The surface we are looking at lies on a PARP catalytic domain-containing protein from Tulasnella calospora MUT 4182. The binder covers a strand, the helix that follows it, and some nearby loops.

The target's sequence is: MPSQLPILAVQGLFCEGWKHPQKVIPDLRYIYEVQLPRHLAASYSAYRLKILKSVSPTNRGEQELFHGTSRRCMLGNEPELSKPCNNTSCRLCCIVRGSFVIAKAGTADGRAFLRFGRGIYTSSVSSKADDYTVTPPGSGYRAMLVARIVLGKGFPLKVTTSHLTGPPSGYHSVIGEVGSHLNYDEQVVYKNEAARPAYLIIYKL

We start from this 78-residue minibinder: SKKNRIVFYRYDEDDEVDEDIYLSRLALVFSEDTARKIADALIANKDDEVDEIVDILSKVLSPEDLDLARQYLEDVLD

Predicted structure:
Amino acid sequence: MPSQLPILAVQGLFCEGWKHPQKVIPDLRYIYEVQLPRHLAASYSAYRLKILKSVSPTNRGEQELFHGTSRRCMLGNEPELSKPCNNTSCRLCCIVRGSFVIAKAGTADGRAFLRFGRGIYTSSVSSKADDYTVTPPGSGYRAMLVARIVLGKGFPLKVTTSHLTGPPSGYHSVIGEVGSHLNYDEQVVYKNEAARPAYLIIYKL
Amino acid sequence: SKKNRIVFYRYDEDDEVDEDIYLSRLALVFSEDTARKIADALIANKDDEVDEIVDILSKVLSPEDLDLARQYLEDVLD
């Protein structure tokens, strides 16, 4: 009884989330399941279960959400290209090897500023996550991660609050809502163990 | 609609993980005694199926703790 989505469901989420009217509809090439080292999968699972015990069913909040970042290699362009590289500038491979690690300084790859402080940023909108992808020269394909993320009780915000270090006490995430500051939703968590990579999508515009 | 699995971590690195790493995380969910039982069972039986480890733990855990332990083991060993 695994909690994993079938691949067709992952494809459906990606296509449903492609909302930017100015962007060409992408062609999906491959969808891969990401396997983490056991101790990192364990860290995520323990956090998920802790939140499960502490919140009501309506606030359990595990979701599959998109994350765009930089890929400096050809990981996933063909099924044979299944080993993440060791280049620290390849943020996608860093995540595939070691899960999400919140930066202590600077901004996330592809972001001009941190709307809700230093955290792990995701969105239900795949075309928004596409804005944060970086593709190496010579790759005809883009890459995007689907994260499994524990939102728990989400704190809604409609306005930029850039100095956050976390949600208010009793909450586990910040939920950026559409309004004058955001055109598309985003979800931010502030603990490394609150998110893990689950799928890799290779696509072309 | 192609089904592919990417393996991104070398198997030998997993084999050397310290029990204390599992224990520190499990203690966020379970009592220290229960966390230790789960961590010990996982480390000692990491090549076994989830059901086999759950059978071992069923002899020493409450039904509530066993249900959560099963969910944990499914996430870790899947």

All structures here are computed, and the effect of each mutation is inferred from those predictions rather than measured.

We begin with p.Arg5Ala + p.Tyr9Thr + p.Tyr22Gln + p.Asp75Tyr, and predicted affinity decreases sharply. In the starting binder, Arg5 and Asp75 form salt bridges with target Glu33 and Arg48, while Tyr9 rests on target Pro37 and Tyr22 on target His39 and Ala42. The candidate cannot be placed reliably, so any of these losses could be responsible.

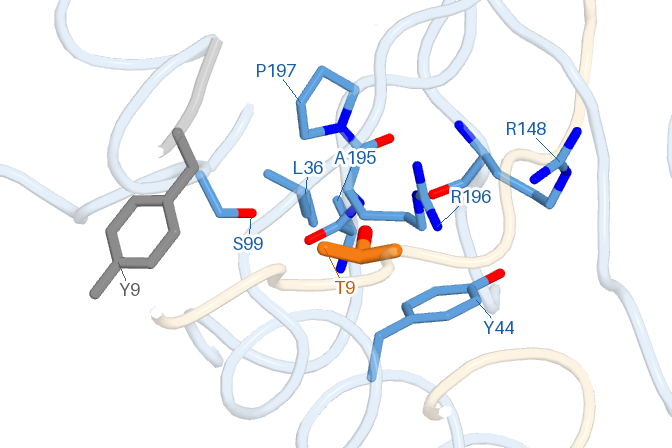
Here p.Tyr9Thr is laid onto the earlier pose near target Leu36 and Tyr44, with the old side chain gray, the new one orange and target residues blue. Throughout, dashed lines are the polar contacts of just the one model drawn; a bond that most other predictions lack is treated as absent in the text.

With p.Ile6Val + p.Phe8Tyr, predicted affinity decreases. Both sit on the binder's first strand, where Ile6 meets target Tyr32, and Phe8 meets target Leu75, Ser82 and Val96. Trimming one side chain and adding a hydroxyl to the other may suit this largely nonpolar patch poorly, though there is no trustworthy pose to check.

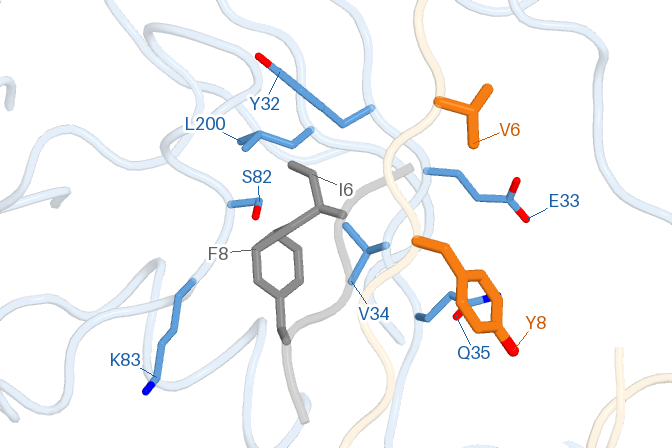
We see p.Ile6Val + p.Phe8Tyr on the earlier pose, near target Tyr32, Ser82 and Leu200.

Next comes p.Ile21Ala + p.Arg25Leu + p.Val76Ala + p.Asp78Tyr, which brings a large decrease in predicted affinity. Binder Ile21 and Asp78 only graze the target, but Arg25 hydrogen-bonds to target Ser43, and Val76 lies against target Arg38 and Ala42. The new placement is uncertain, and we cannot separate the four effects.

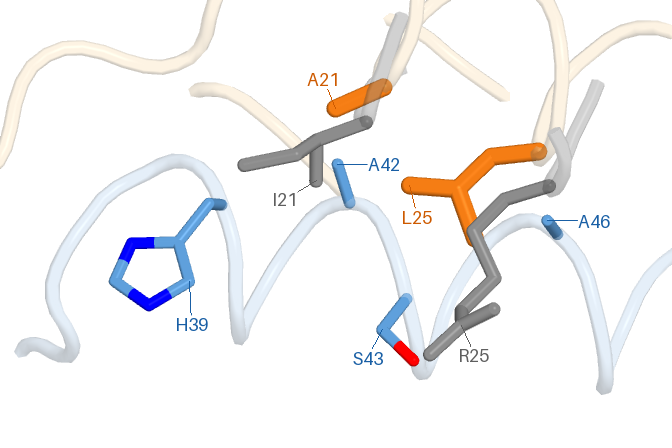
This shows p.Ile21Ala + p.Arg25Leu beside target His39, Ala42, Ser43 and Ala46.

For p.Ile21Met + p.Gln71Arg, predicted affinity falls steeply. Binder Ile21 skims target His39, and Gln71 leans on target Leu49. An arginine there might be repelled by target Arg48, but without a dependable pose that remains a guess.

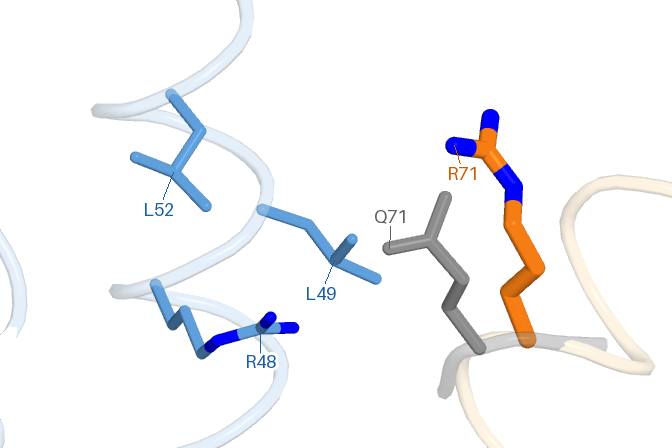
Target Arg48, Leu49 and Leu52 appear with p.Gln71Arg.

Now take p.Tyr72Phe: predicted affinity increases greatly. On the binder's fourth helix, the ring loses its hydroxyl and its contact with target Ala46, but stays against Ala42, Ser45 and Leu49. Burying a hydroxyl without a partner is costly, which probably explains the preference. Elsewhere, binder Gln71 gains a hydrogen bond to target Arg48. This becomes the best design so far.

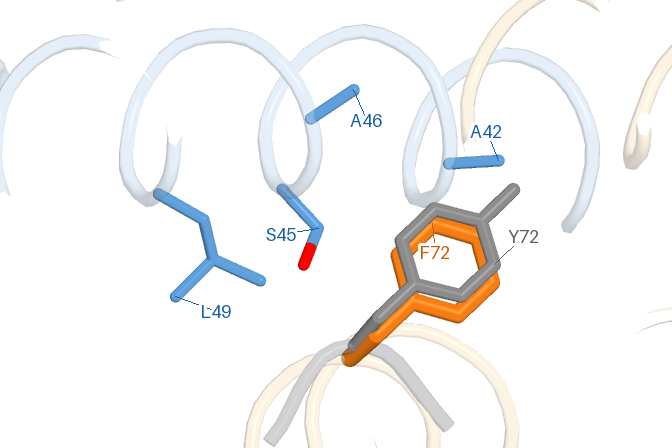
Here is p.Tyr72Phe against target Ala42, Ser45, Ala46 and Leu49.

From there, p.Ile6Leu + p.Phe72Tyr decreases predicted affinity by a wide margin. Binder Leu6 keeps the contact with target Tyr32 and adds Pro79 and a backbone hydrogen bond to Glu33. But the hydroxyl returns at position 72, and binder Gln71 loses its bond to target Arg48. Given the previous candidate, the tyrosine is the likely cause.

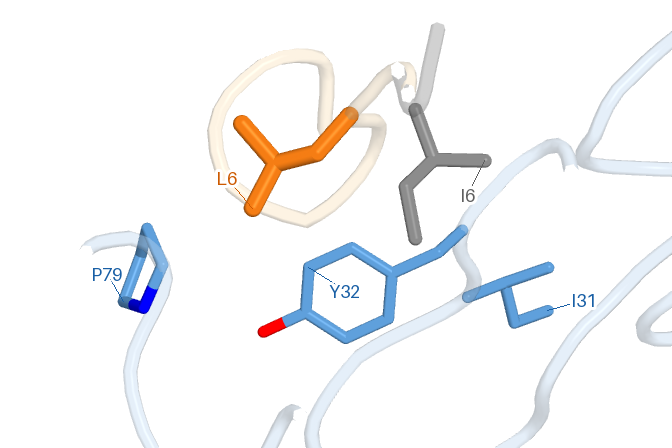
With the old binder laid onto the new pose, p.Ile6Leu appears near target Ile31, Tyr32 and Pro79.

With p.Asn4Asp + p.Arg25Leu, predicted affinity increases. Binder loop residue 4 leaves target Tyr30 and hardly engages anything. On the first helix, Leu25 gives up arginine's hydrogen bond to target Ser43 but lies across Ala42, Ser43 and Ala46, a plausible seat for a nonpolar side chain. Its earlier showing may therefore reflect the company it kept. Both mutations carry forward.

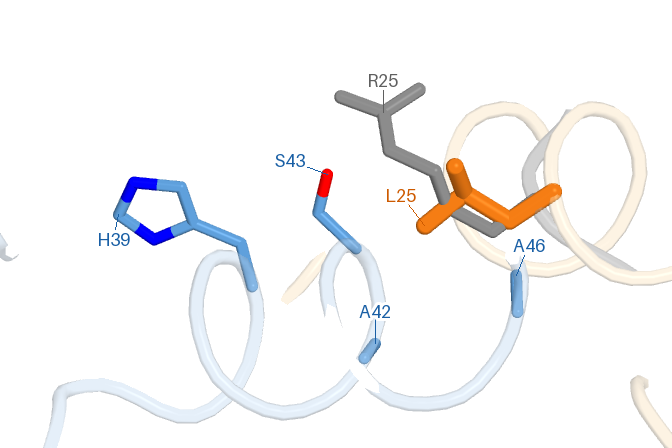
We see p.Arg25Leu with target His39, Ala42, Ser43 and Ala46.

On its own, p.Ile6Leu leaves predicted affinity about the same. Leucine sits against target Ile7, Tyr32 and Glu33, where isoleucine has only glancing contacts, to no evident benefit. That strengthens the case against Tyr72, and we keep Ile6.

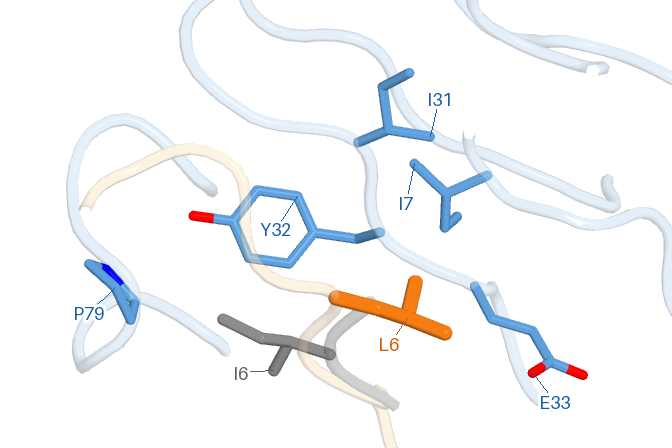
This shows p.Ile6Leu near target Ile7, Tyr32 and Glu33.

The candidate p.Val76Asp gives a large decrease in predicted affinity. Valine, on the fourth helix, fits against target Arg38 and Ala42, whereas aspartate only brushes Arg38. Despite the nearby positive charge, this spot appears to need nonpolar packing.

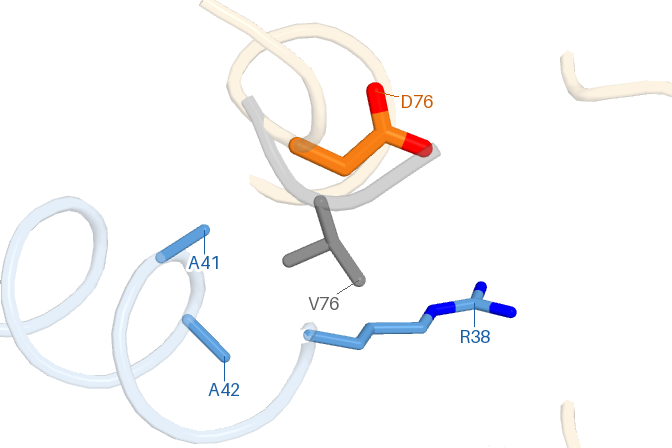
Target Arg38, Ala41 and Ala42 are drawn with p.Val76Asp.

With p.Phe8Ile + p.Asp20Glu, predicted affinity holds steady. Binder Phe8 is only loosely engaged in the best design so far; Ile8 reaches target Tyr32, Leu75, Ser82 and Leu200 and pairs its backbone with Glu33 and Gln35. Binder residue 20 has no stable contact either way. The added contacts bring no clear gain, and neither mutation is kept.

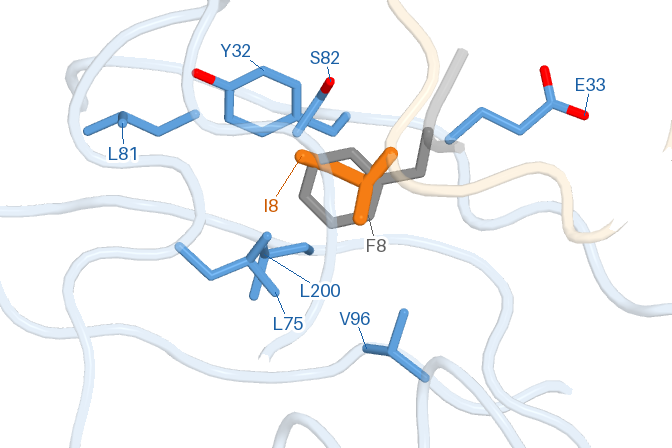
Here is p.Phe8Ile among target Tyr32, Leu75, Ser82 and Leu200.

Next is p.Asp4Leu + p.Val29Gln, and predicted affinity drops sharply. Binder Leu4 picks up target Tyr30. On the first helix, however, Val29 covers target Ala46 and Leu49 and makes a backbone hydrogen bond to Lys53, and glutamine keeps none of this. Losing that nonpolar anchor is the likelier explanation.

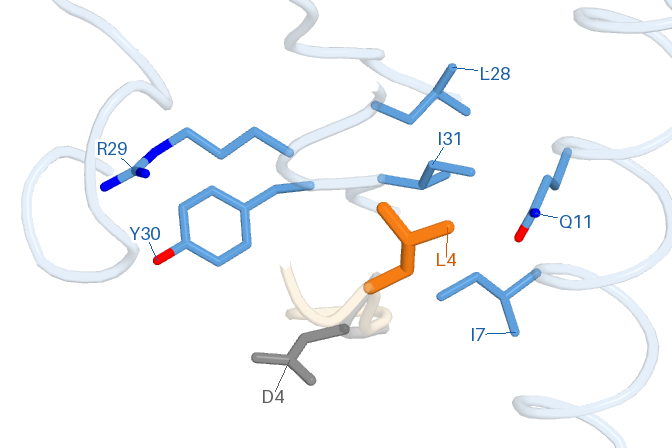
We see p.Asp4Leu near target Ile7 and Tyr30.

For p.Asp4Asn + p.Arg10Gly, predicted affinity is essentially unchanged. Binder Asn4 returns to target Tyr30. In the loop after the first strand, Gly10 replaces arginine's contacts with target Gln35 by a bond between backbones, and removes a positive charge near target Arg38. The best design so far stands.

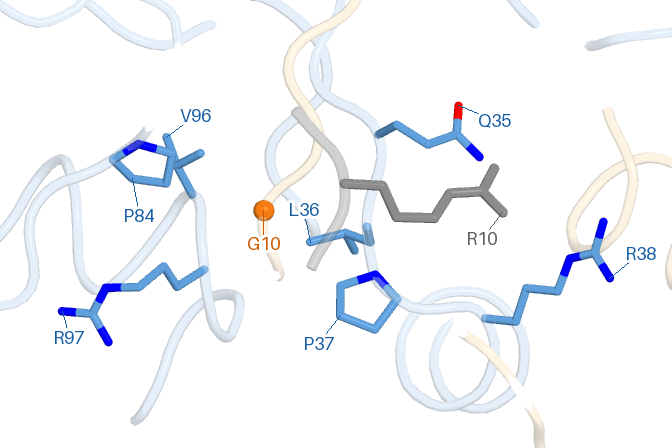
This shows p.Arg10Gly beside target Gln35, Pro37 and Arg38.

Taken alone, p.Arg10Gly makes no real difference to predicted affinity and is set aside. The same backbone bond forms, and binder Tyr9 shifts from target Pro84 to Gln35, so gains and losses may cancel. Comparing these two candidates, asparagine and aspartate look interchangeable at position 4, which points to Leu25 for the earlier increase.

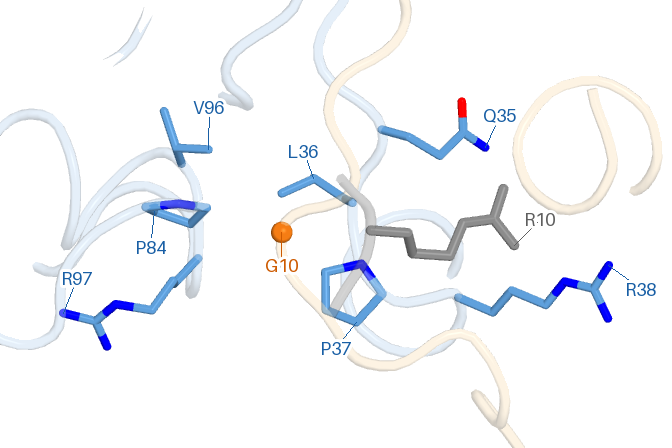
Target Gln35, Arg38 and Pro84 appear with p.Arg10Gly.

Now take p.Phe8Ile + p.Arg10Gly + p.Asp15Leu + p.Asp20Glu: predicted affinity increases. Binder Ile8 settles against target Tyr32, Leu75 and Ser82 and pairs with the backbone of Glu33 and Gln35. Binder Gly10 also bonds to target Gln35, and Tyr9 and Tyr11 close in on it. Binder residue 15 loses its faint touch on target Arg38, and neither Leu15 nor Glu20 holds a lasting contact. Better strand pairing may contribute, but Leu15 is never tested alone, and the contacts do not settle why this combination gains. All four carry forward.

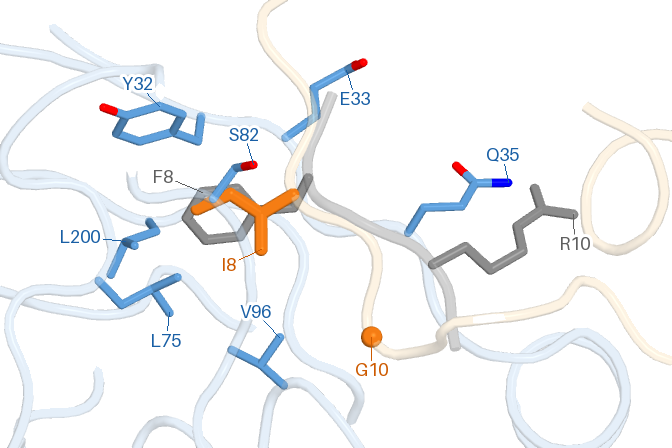
Here is p.Phe8Ile + p.Arg10Gly along target Tyr32, Glu33 and Gln35.

With p.Val7His + p.Asp78Thr, predicted affinity stays level. Both binder positions start with only marginal contacts. His7 now lies against target Glu33 and Gln35, and Thr78 makes a backbone hydrogen bond to target Gln4. These may be too peripheral to matter, and neither is kept.

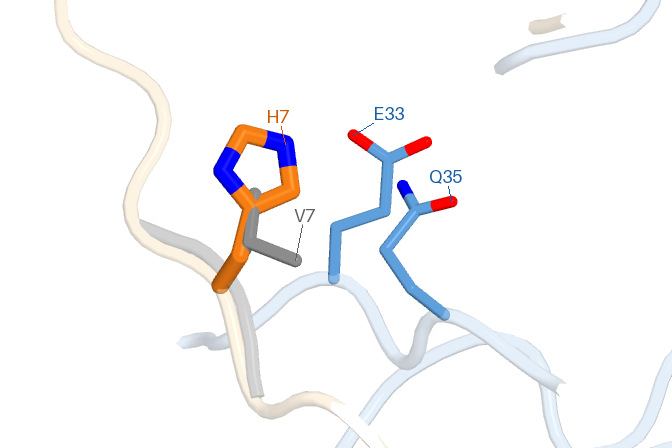
We see p.Val7His beside target Glu33 and Gln35.

The candidate p.Ile8Lys + p.Val17Glu + p.Gln71Glu + p.Asp75Ser decreases predicted affinity greatly. Binder Lys8 abandons the patch around target Tyr32 and Leu75, Ser75 loses aspartate's bonds to target Ser45 and Arg48, and the pose shifts. Binder Glu17 trades valine's packing for a salt bridge to target Arg38, and Glu71 bridges to target Arg48, but these apparently cannot compensate.

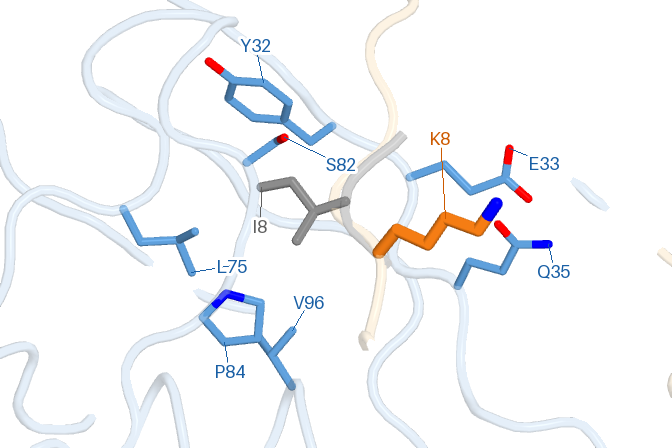
This shows p.Ile8Lys with target Tyr32, Gln35, Leu75 and Ser82.

The best design overall thus carries p.Asn4Asp + p.Phe8Ile + p.Arg10Gly + p.Asp15Leu + p.Asp20Glu + p.Arg25Leu + p.Tyr72Phe. Its interface is confidently modelled, and its predicted affinity is far above that of the start.

Its sequence is: SKKDRIVIYGYDEDLEVDEEIYLSLLALVFSEDTARKIADALIANKDDEVDEIVDILSKVLSPEDLDLARQFLEDVLD

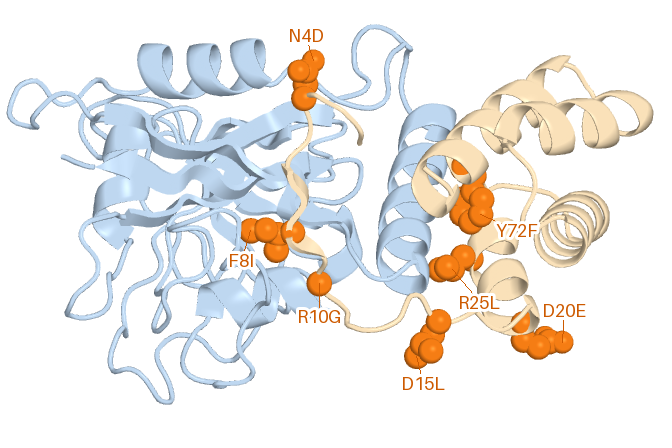
The whole complex shows the target in pale blue and the binder in pale orange, with side chains that differ from the start as orange spheres.

So what does this target want? Along its helix, over Ala42, Ala46 and Leu49, the predictions favor nonpolar binder side chains: most clearly Phe72 and Val76, and probably Leu25 and Val29. Beside them, the favored design keeps binder Gln71 and Asp75 as polar partners for target Arg48. Along the target's strand, the predictions favor backbone pairing with Glu33 and Gln35, with nonpolar residues at binder positions 6 and 8 covering target Tyr32.

They argue against a hydroxyl on binder ring 72 and an aspartate at 76. Less certainly, since these changes come with others, they also argue against a polar residue at 29, a positive charge at 8 or 71, and giving up the acid at 75.